# Side-chain changes in a minibinder against the RimO TRAM domain

Target, the TRAM domain of ribosomal protein uS12 methylthiotransferase RimO from *Salinispora arenicola*: EQRLGSTVQVLVDSVDDGVVEGRAAHQAPEVDGSTTLVAPSGGGVDLAALRPGDLVRCTVTATEGVDLVAVPDG

Starting minibinder, 93 residues: MSEEELIRVMRRAIENRGQGASRFLELLMRWAAGKSLEEAERFMMRLVRYAERNEGMHVIAFMVMKARRRAGRSPRARRIVEVHRRAMRRLAQ

Predicted complex (target, then binder):
């Protein structure tokens, strides 16, 4: 459901031109949602350096339907 | 629908933690269908800068993710993906 403010592990599926999409733990194969990442406002995280298969600890900051936006904790 | 109306829709989605991003994408796709690639790119740059200044990058992120999901079956969604890519490259210069 909605997980605003919670910490999740995001498994990165793709990185294209700095656009990162993956799946949070609760978005297992039985769930049809995805998670995209936004860099923290203060910087310090380079989203373009992530690779498919990376597991990134993040905080959920936005939701729309089953989809999430999360910010890497650093 | 005007550029100003689209910004208001985006602003509302920003304020509602991303709720409304799908509607924003739908409206943006309709608006962009009647524009040249250059016009759409210019407006996308305006949208991204607005989002950066107003803590709204979560809405841009949702919009792009949803457009990418549809791009294989929707020329209008594919156009949004391309326009965003071009806008981001120009903003990085």
């Amino acid at each position: 459901e909605q997980r605003l403010g919670s910490t999740v592990q995001v498994l990165v599926d793709s990185v294209d031109d700095g656009v990162v999409e993956g799946r949070a733990a609760h978005q297992a194969p039985e769930v049809d949602g995805s998670t995209t990442l936004v860099a923290p406002s203060g910087g310090g995280v380079d989203l373009a350096a992530l690779r498919p298969g990376d597991l990134v600890r993040c905080t959920v900051t936005a939701t729309e339907g089953v989809d999430l936006v999360a910010v890497p904790d650093g | 629908m005007s550029e100003e109306e689209l910004i208001r829709v985006m602003r509302r989605a920003i304020e509602n933690r991303g709720q409304g991003a799908s509607r924003f994408l739908e409206l943006l796709m309709r608006w962009a269908a009647g524009k040249s690639l250059e016009e759409a790119e210019r407006f996308m740059m305006r949208l991204v800068r607005y989002a950066e200044r107003n803590e709204g990058m979560h809405v841009i992120a949702f919009m792009v993710m949803k457009a990418r999901r549809r791009a294989g079956r929707s020329p209008r969604a594919r156009r949004i993906v391309e326009v965003h890519r071009r806008a981001m490259r120009r903003l990085a210069q």

The site lay mostly on the target's strands, combining hydrophobic residues (Val19, Ala62, Leu68, Val69) with acidic ones (Asp16, Glu64, Asp67). The starting binder, the initial lead, met it mainly through helix 4 and the loop before helix 2. All structures and outcomes here were computed, so they are plausible estimates rather than measurements. Below, residues belong to the binder unless assigned to the target.

## Tyrosine at 62, methionine at 64

Tyrosine in place of Phe62 and methionine in place of Val64 gave a probable large impairment. Phe62 had rested against target Ala62 to Glu64 and Asp67 to Val69, and Val64 against target Val19. The mutant could not be placed reliably; either larger side chain may have crowded the interface.

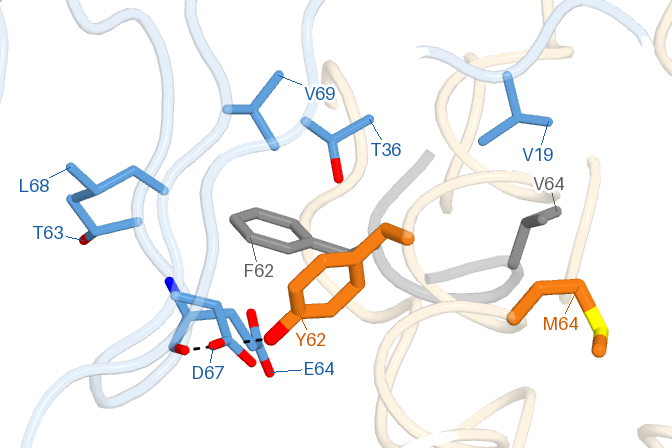
Tyrosine in place of Phe62 and methionine in place of Val64 with target Val19, Leu68 and Val69 (old side chains gray, new orange, target blue). Only one of the repeated predictions is pictured each time, with dashes for its possible hydrogen bonds; a bond that most other predictions lack is treated as absent in the text.

## Phenylalanine at 10, glutamate at 19

Following the introduction of phenylalanine in place of Met10 and glutamate in place of Gln19, predicted binding was sharply reduced. Gln19, in the loop, had hydrogen-bonded to target Thr63, whereas Met10, in helix 1, had no stable target contact. No dependable complex emerged to show which change mattered.

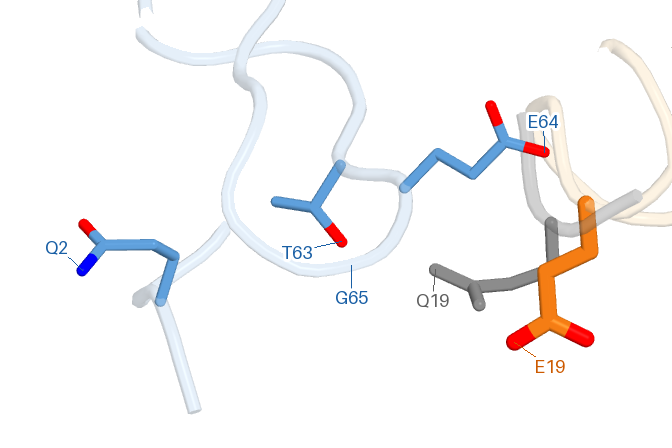
Glutamate in place of Gln19, with target Thr63 and Glu64.

## Glutamate at 12 and 19, aspartate at 49

With glutamate in place of Arg12 and Gln19, and aspartate in place of Arg49, the modelled hold was essentially unchanged, and the mutant was not kept. Glu19 lost the hydrogen bonds to target Thr63 and sat near the like charge of target Glu64; the other positions lay outside the interface. These contacts did not explain the tolerance, which cast suspicion on Phe10 in the preceding mutant.

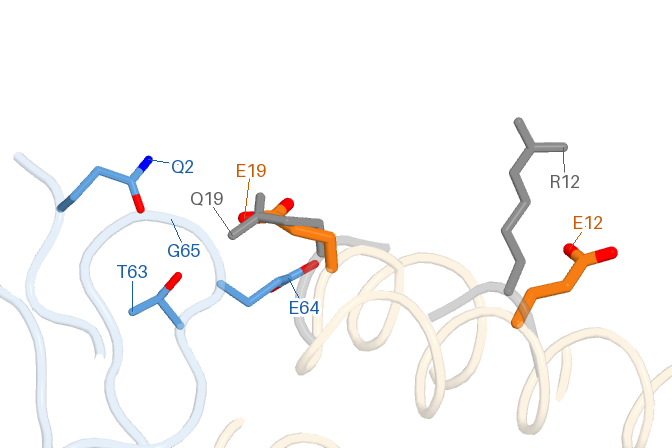
Glutamate in place of Gln19 and Arg12, with target Thr63 and Glu64.

## Alanine at 57, serine at 58, leucine at 89

With alanine in place of Met57, serine in place of His58 and leucine in place of Arg89, the mutant was predicted to be a superior binder and became the current lead. In helix 4, His58 had leaned on target Ala62 and Val69; Ser58 kept the valine contact and hydrogen-bonded to target Thr61. Position 57 still only grazed target Val38, and Leu89 gave up a salt bridge to target Asp17.

Elsewhere, Gln19 gained a backbone hydrogen bond with target Thr63, and Met65 lost contact with target Glu21. A small hydroxyl side chain may suit the neighbouring target threonine, although no change was tested alone.

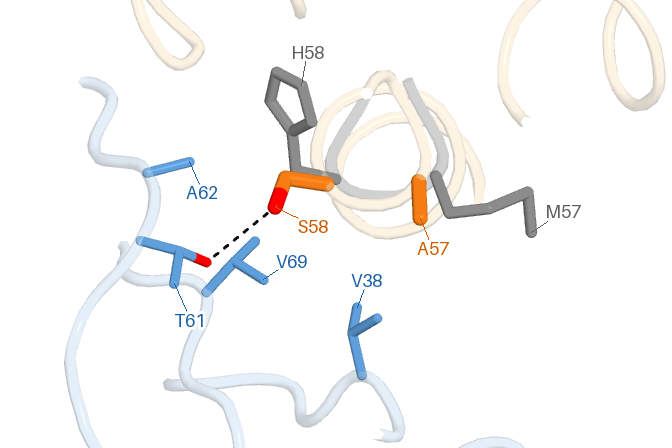
Serine in place of His58 and alanine in place of Met57, with target Val38, Thr61 and Val69.

## Glycine at 21, proline at 85

Glycine in place of Ala21 and proline in place of Arg85 pushed predicted binding steeply downward, leaving no trustworthy placement. The Ala21 backbone had hydrogen-bonded to target Glu64, while Arg85 only brushed target Asp17. Glycine and proline both tend to destabilize helices, so helix 2 or 5 may have suffered.

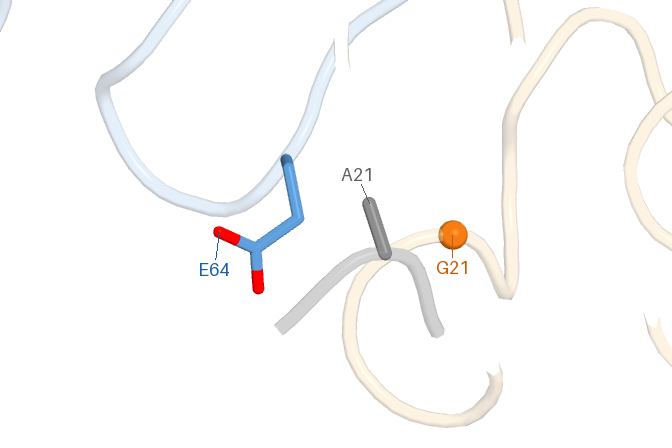
Glycine in place of Ala21, with target Glu64.

## Phenylalanine at 10, methionine at 57, histidine at 58

Phenylalanine in place of Met10, methionine in place of Ala57 and histidine in place of Ser58 amounted to a probable severe impairment. His58 traded the bond to target Thr61 for contact with target Ala62, and Arg17 and Gln19 lost their backbone pairing with target Thr63. Phe10 made no lasting target contact but may have shifted the loop indirectly.

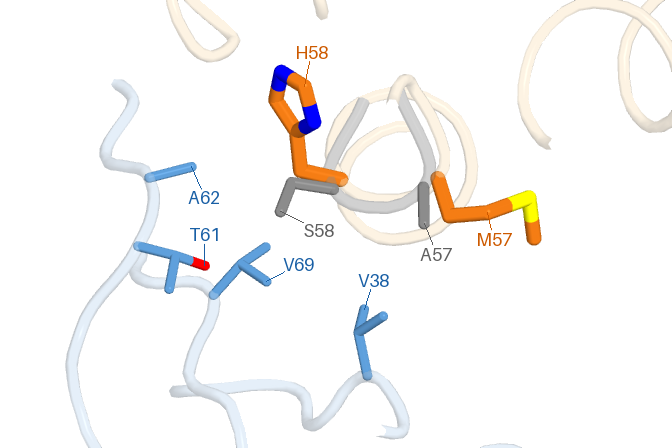
Histidine in place of Ser58 and methionine in place of Ala57, with target Val38, Thr61 and Ala62.

## Arginine at 21, serine at 62, glutamate at 66

After arginine was put in place of Ala21, serine in place of Phe62 and glutamate in place of Lys66, computed binding was greatly reduced and the bound arrangement uncertain. Serine presumably could not fill the space left by the ring. Glutamate would likely repel target Glu64 and Asp67, both salt-bridge partners of Lys66.

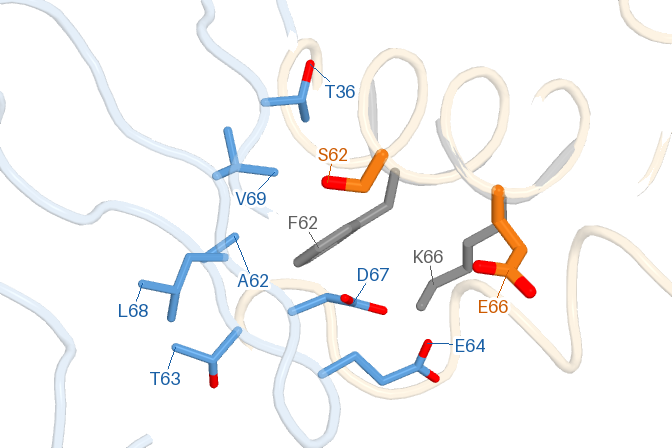
Serine in place of Phe62 and glutamate in place of Lys66, overlaid on the current lead's pose, with target Glu64, Asp67 and Val69.

## Leucine at 69, valine at 85

With leucine in place of Arg69 and valine in place of Arg85, the predicted hold loosened drastically, and no credible complex formed. Leucine could not replace the salt bridge from Arg69 to target Asp67. Losing two positive charges may also have weakened attraction to this acidic site.

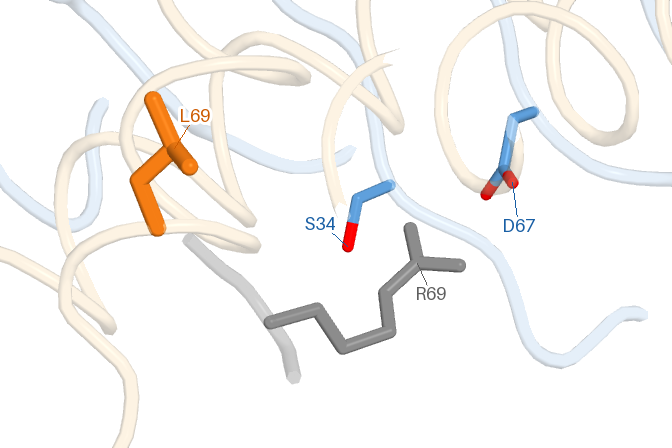
Leucine in place of Arg69, overlaid on the current lead's pose, with target Ser34 and Asp67.

## Arginine at 20, leucine at 58

With arginine installed in place of Gly20 and leucine in place of Ser58, a far inferior binder was expected. Its position on the target was unresolved. Arginine may have distorted the loop where the Gly20 backbone bonded to target Glu64, and leucine had no hydroxyl to offer target Thr61.

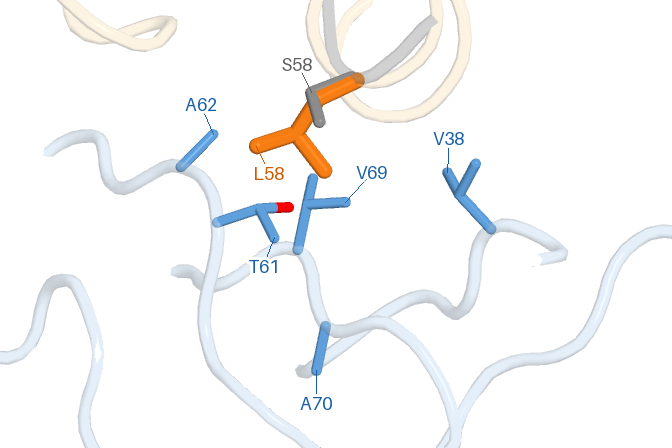
Leucine in place of Ser58, overlaid on the current lead's pose, with target Thr61 and Val69.

## Glutamate at 37, methionine at 62

Glutamate in place of Leu37 and methionine in place of Phe62 pushed predicted binding upward, and this mutant became the current lead. Met62 touched the same target residues as the ring had, while position 37, in helix 3, stayed out of the interface. Met65 gained contact with target Thr35, and Val64 left target Val19. Flexible methionine may have fitted the strands better, although Glu37 could have contributed through the fold.

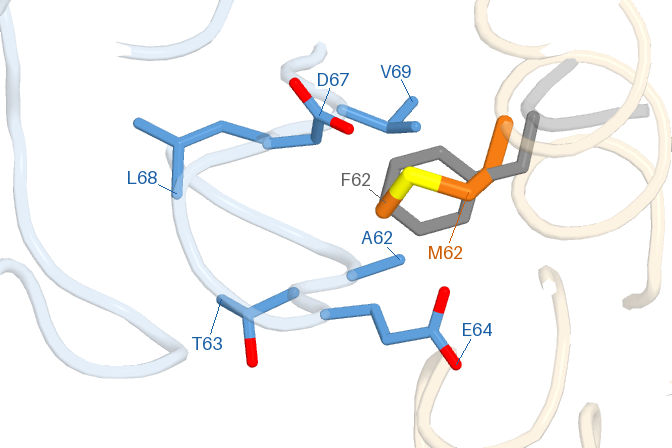
Methionine in place of Phe62, with target Ala62, Leu68 and Val69.

## Tyrosine at 18, methionine at 61

Tyrosine in place of Gly18 and methionine in place of Ala61 brought a probable major impairment. Tyr18 lay against target Ala62, which glycine had only skimmed, and position 61 exchanged target Val69 for target Val19 and Val38. Arg17 and Gln19 lost hydrogen bonds to target Thr63, suggesting that added bulk displaced the loop.

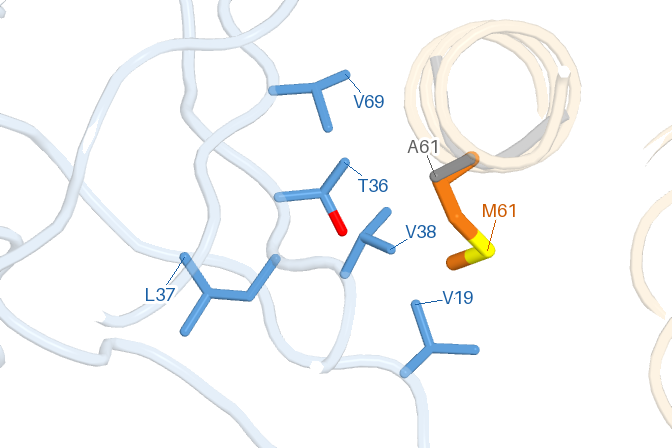
Methionine in place of Ala61, with target Val19, Val38 and Val69.

## Glycine at 17, arginine at 62, histidine at 85

Following the introduction of glycine in place of Arg17, arginine in place of Met62 and histidine in place of Arg85, modelled binding fell sharply, with no reliable docking. Arg17 had contacted target Leu4 and paired with the backbone of target Thr63. Glycine may have slackened that loop, and Arg62 would have brought charge into a largely nonpolar contact.

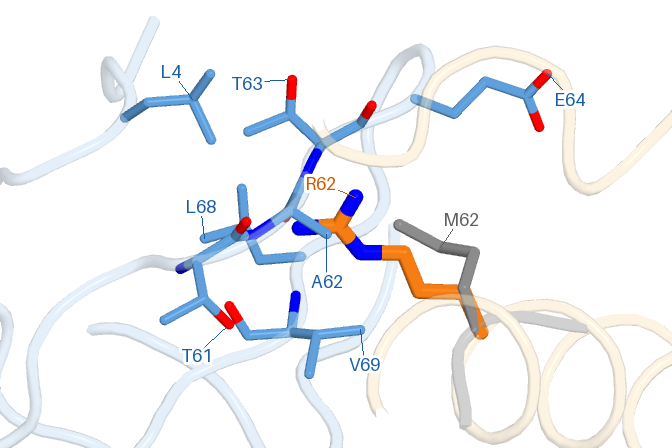
Arginine in place of Met62, overlaid on the current lead's pose, with target Ala62, Leu68 and Val69.

## Glutamate at 8, lysine at 46, phenylalanine at 58

With glutamate in place of Arg8, lysine in place of Arg46 and phenylalanine in place of Ser58, the computed hold loosened greatly and the complex was ill defined. Neither arginine had steadily engaged the target, making a bulky ring beside target Thr61 the likeliest cause.

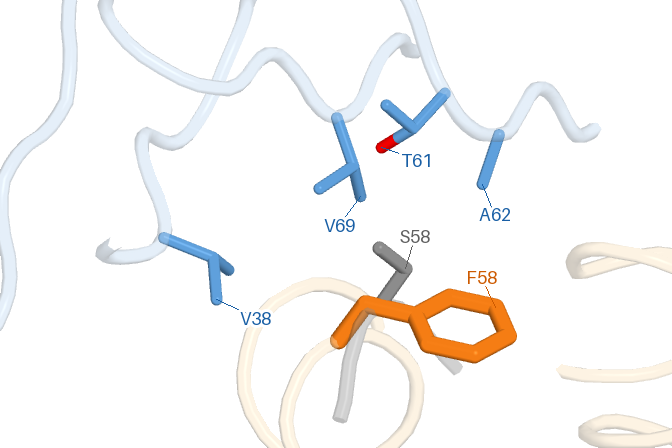
Phenylalanine in place of Ser58, with target Thr61 and Val69.

## Arginine at 21, valine at 57

Carrying arginine in place of Ala21 and valine in place of Ala57, the mutant was predicted to be a much poorer binder, without a convincing bound structure. Arginine may have disturbed the backbone bond to target Glu64 despite its complementary charge, or branched valine may have strained helix 4 near target Val38.

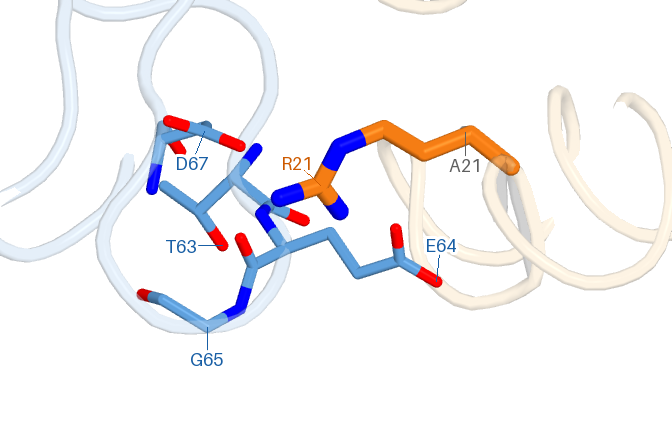
Arginine in place of Ala21, overlaid on the current lead's pose, with target Glu64 and Asp67.

## Glutamine at 21 and 62, histidine at 69

Glutamine in place of Ala21 and Met62, with histidine in place of Arg69, drove expected binding far downward and left the placement doubtful. Possible causes were crowding near target Glu64, a polar amide against target Leu68 and Val69, and loss of the salt bridge to target Asp67.

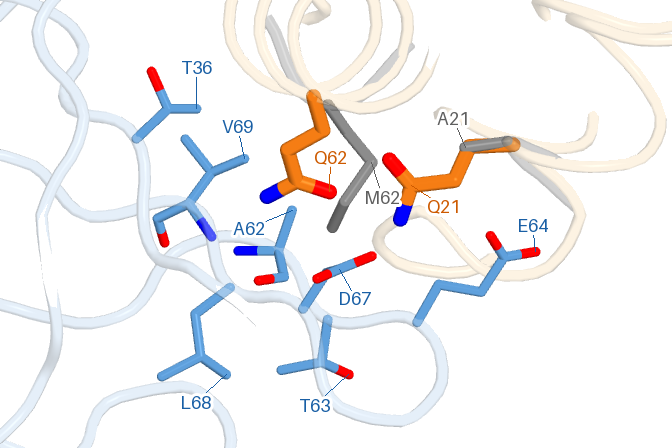
Glutamine in place of Met62 and Ala21, overlaid on the current lead's pose, with target Glu64, Leu68 and Val69.

## Tyrosine at 20, asparagine at 58, histidine at 66

Tyrosine in place of Gly20, asparagine in place of Ser58 and histidine in place of Lys66 produced a probable large impairment, with no secure fit to inspect. The changes may have disrupted, respectively, the backbone bond to target Glu64, the bond to target Thr61 and the salt bridges to target Glu64 and Asp67.

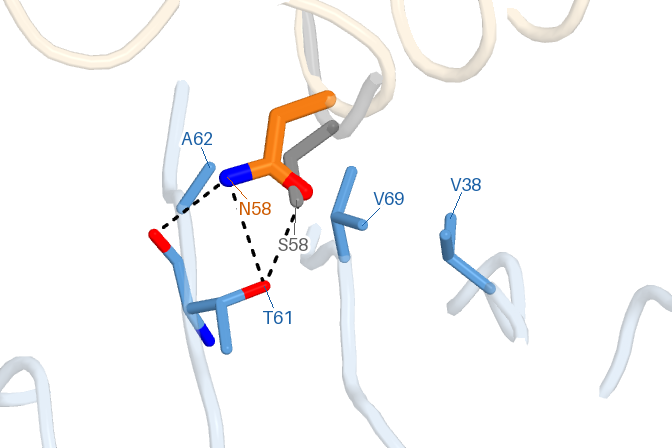
Asparagine in place of Ser58, with target Thr61 and Val69.

## The final design and what the target favored

The best design carried Glu37, Ala57, Ser58, Met62 and Leu89. Its interface was modelled confidently, and it was predicted to bind far better than the start.

Final sequence: MSEEELIRVMRRAIENRGQGASRFLELLMRWAAGKSEEEAERFMMRLVRYAERNEGASVIAMMVMKARRRAGRSPRARRIVEVHRRAMLRLAQ

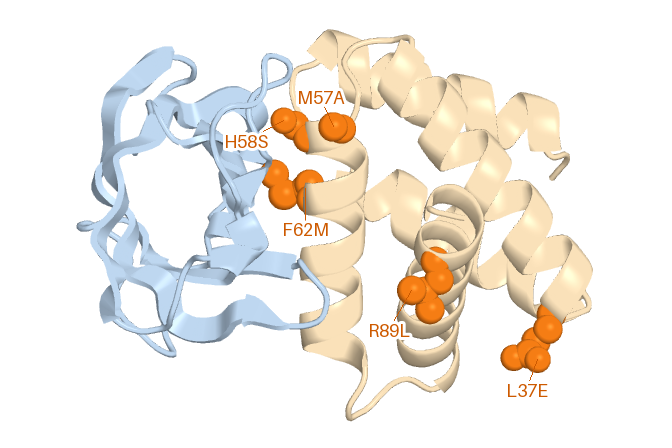
The final complex, with the target pale blue, the binder pale orange and side chains that differ from the start as orange spheres.

The predictions favored a binder anchored at two places. In the loop and the start of helix 2, Arg17 and Gln19 paired with the backbone of target Thr63, while the backbones of Gly20, Ala21 and Ser22 bonded to target Glu64. On helix 4, they favored a small hydroxyl side chain at 58 for target Thr61, a small residue at 61, and flexible hydrophobic side chains at 62 and 65 across the strands. Positive residues at 66, 68 and 69 matched the target's acidic Asp16, Glu64 and Asp67.

The predictions disfavored mutants with extra bulk at 18, 20, 21, 58 or 61, polar or charged residues at 62, lost positive charge at 66 or 69, phenylalanine at 10, or helix-breaking residues within helices. Because every mutant combined changes, these preferences for individual positions remained inferences.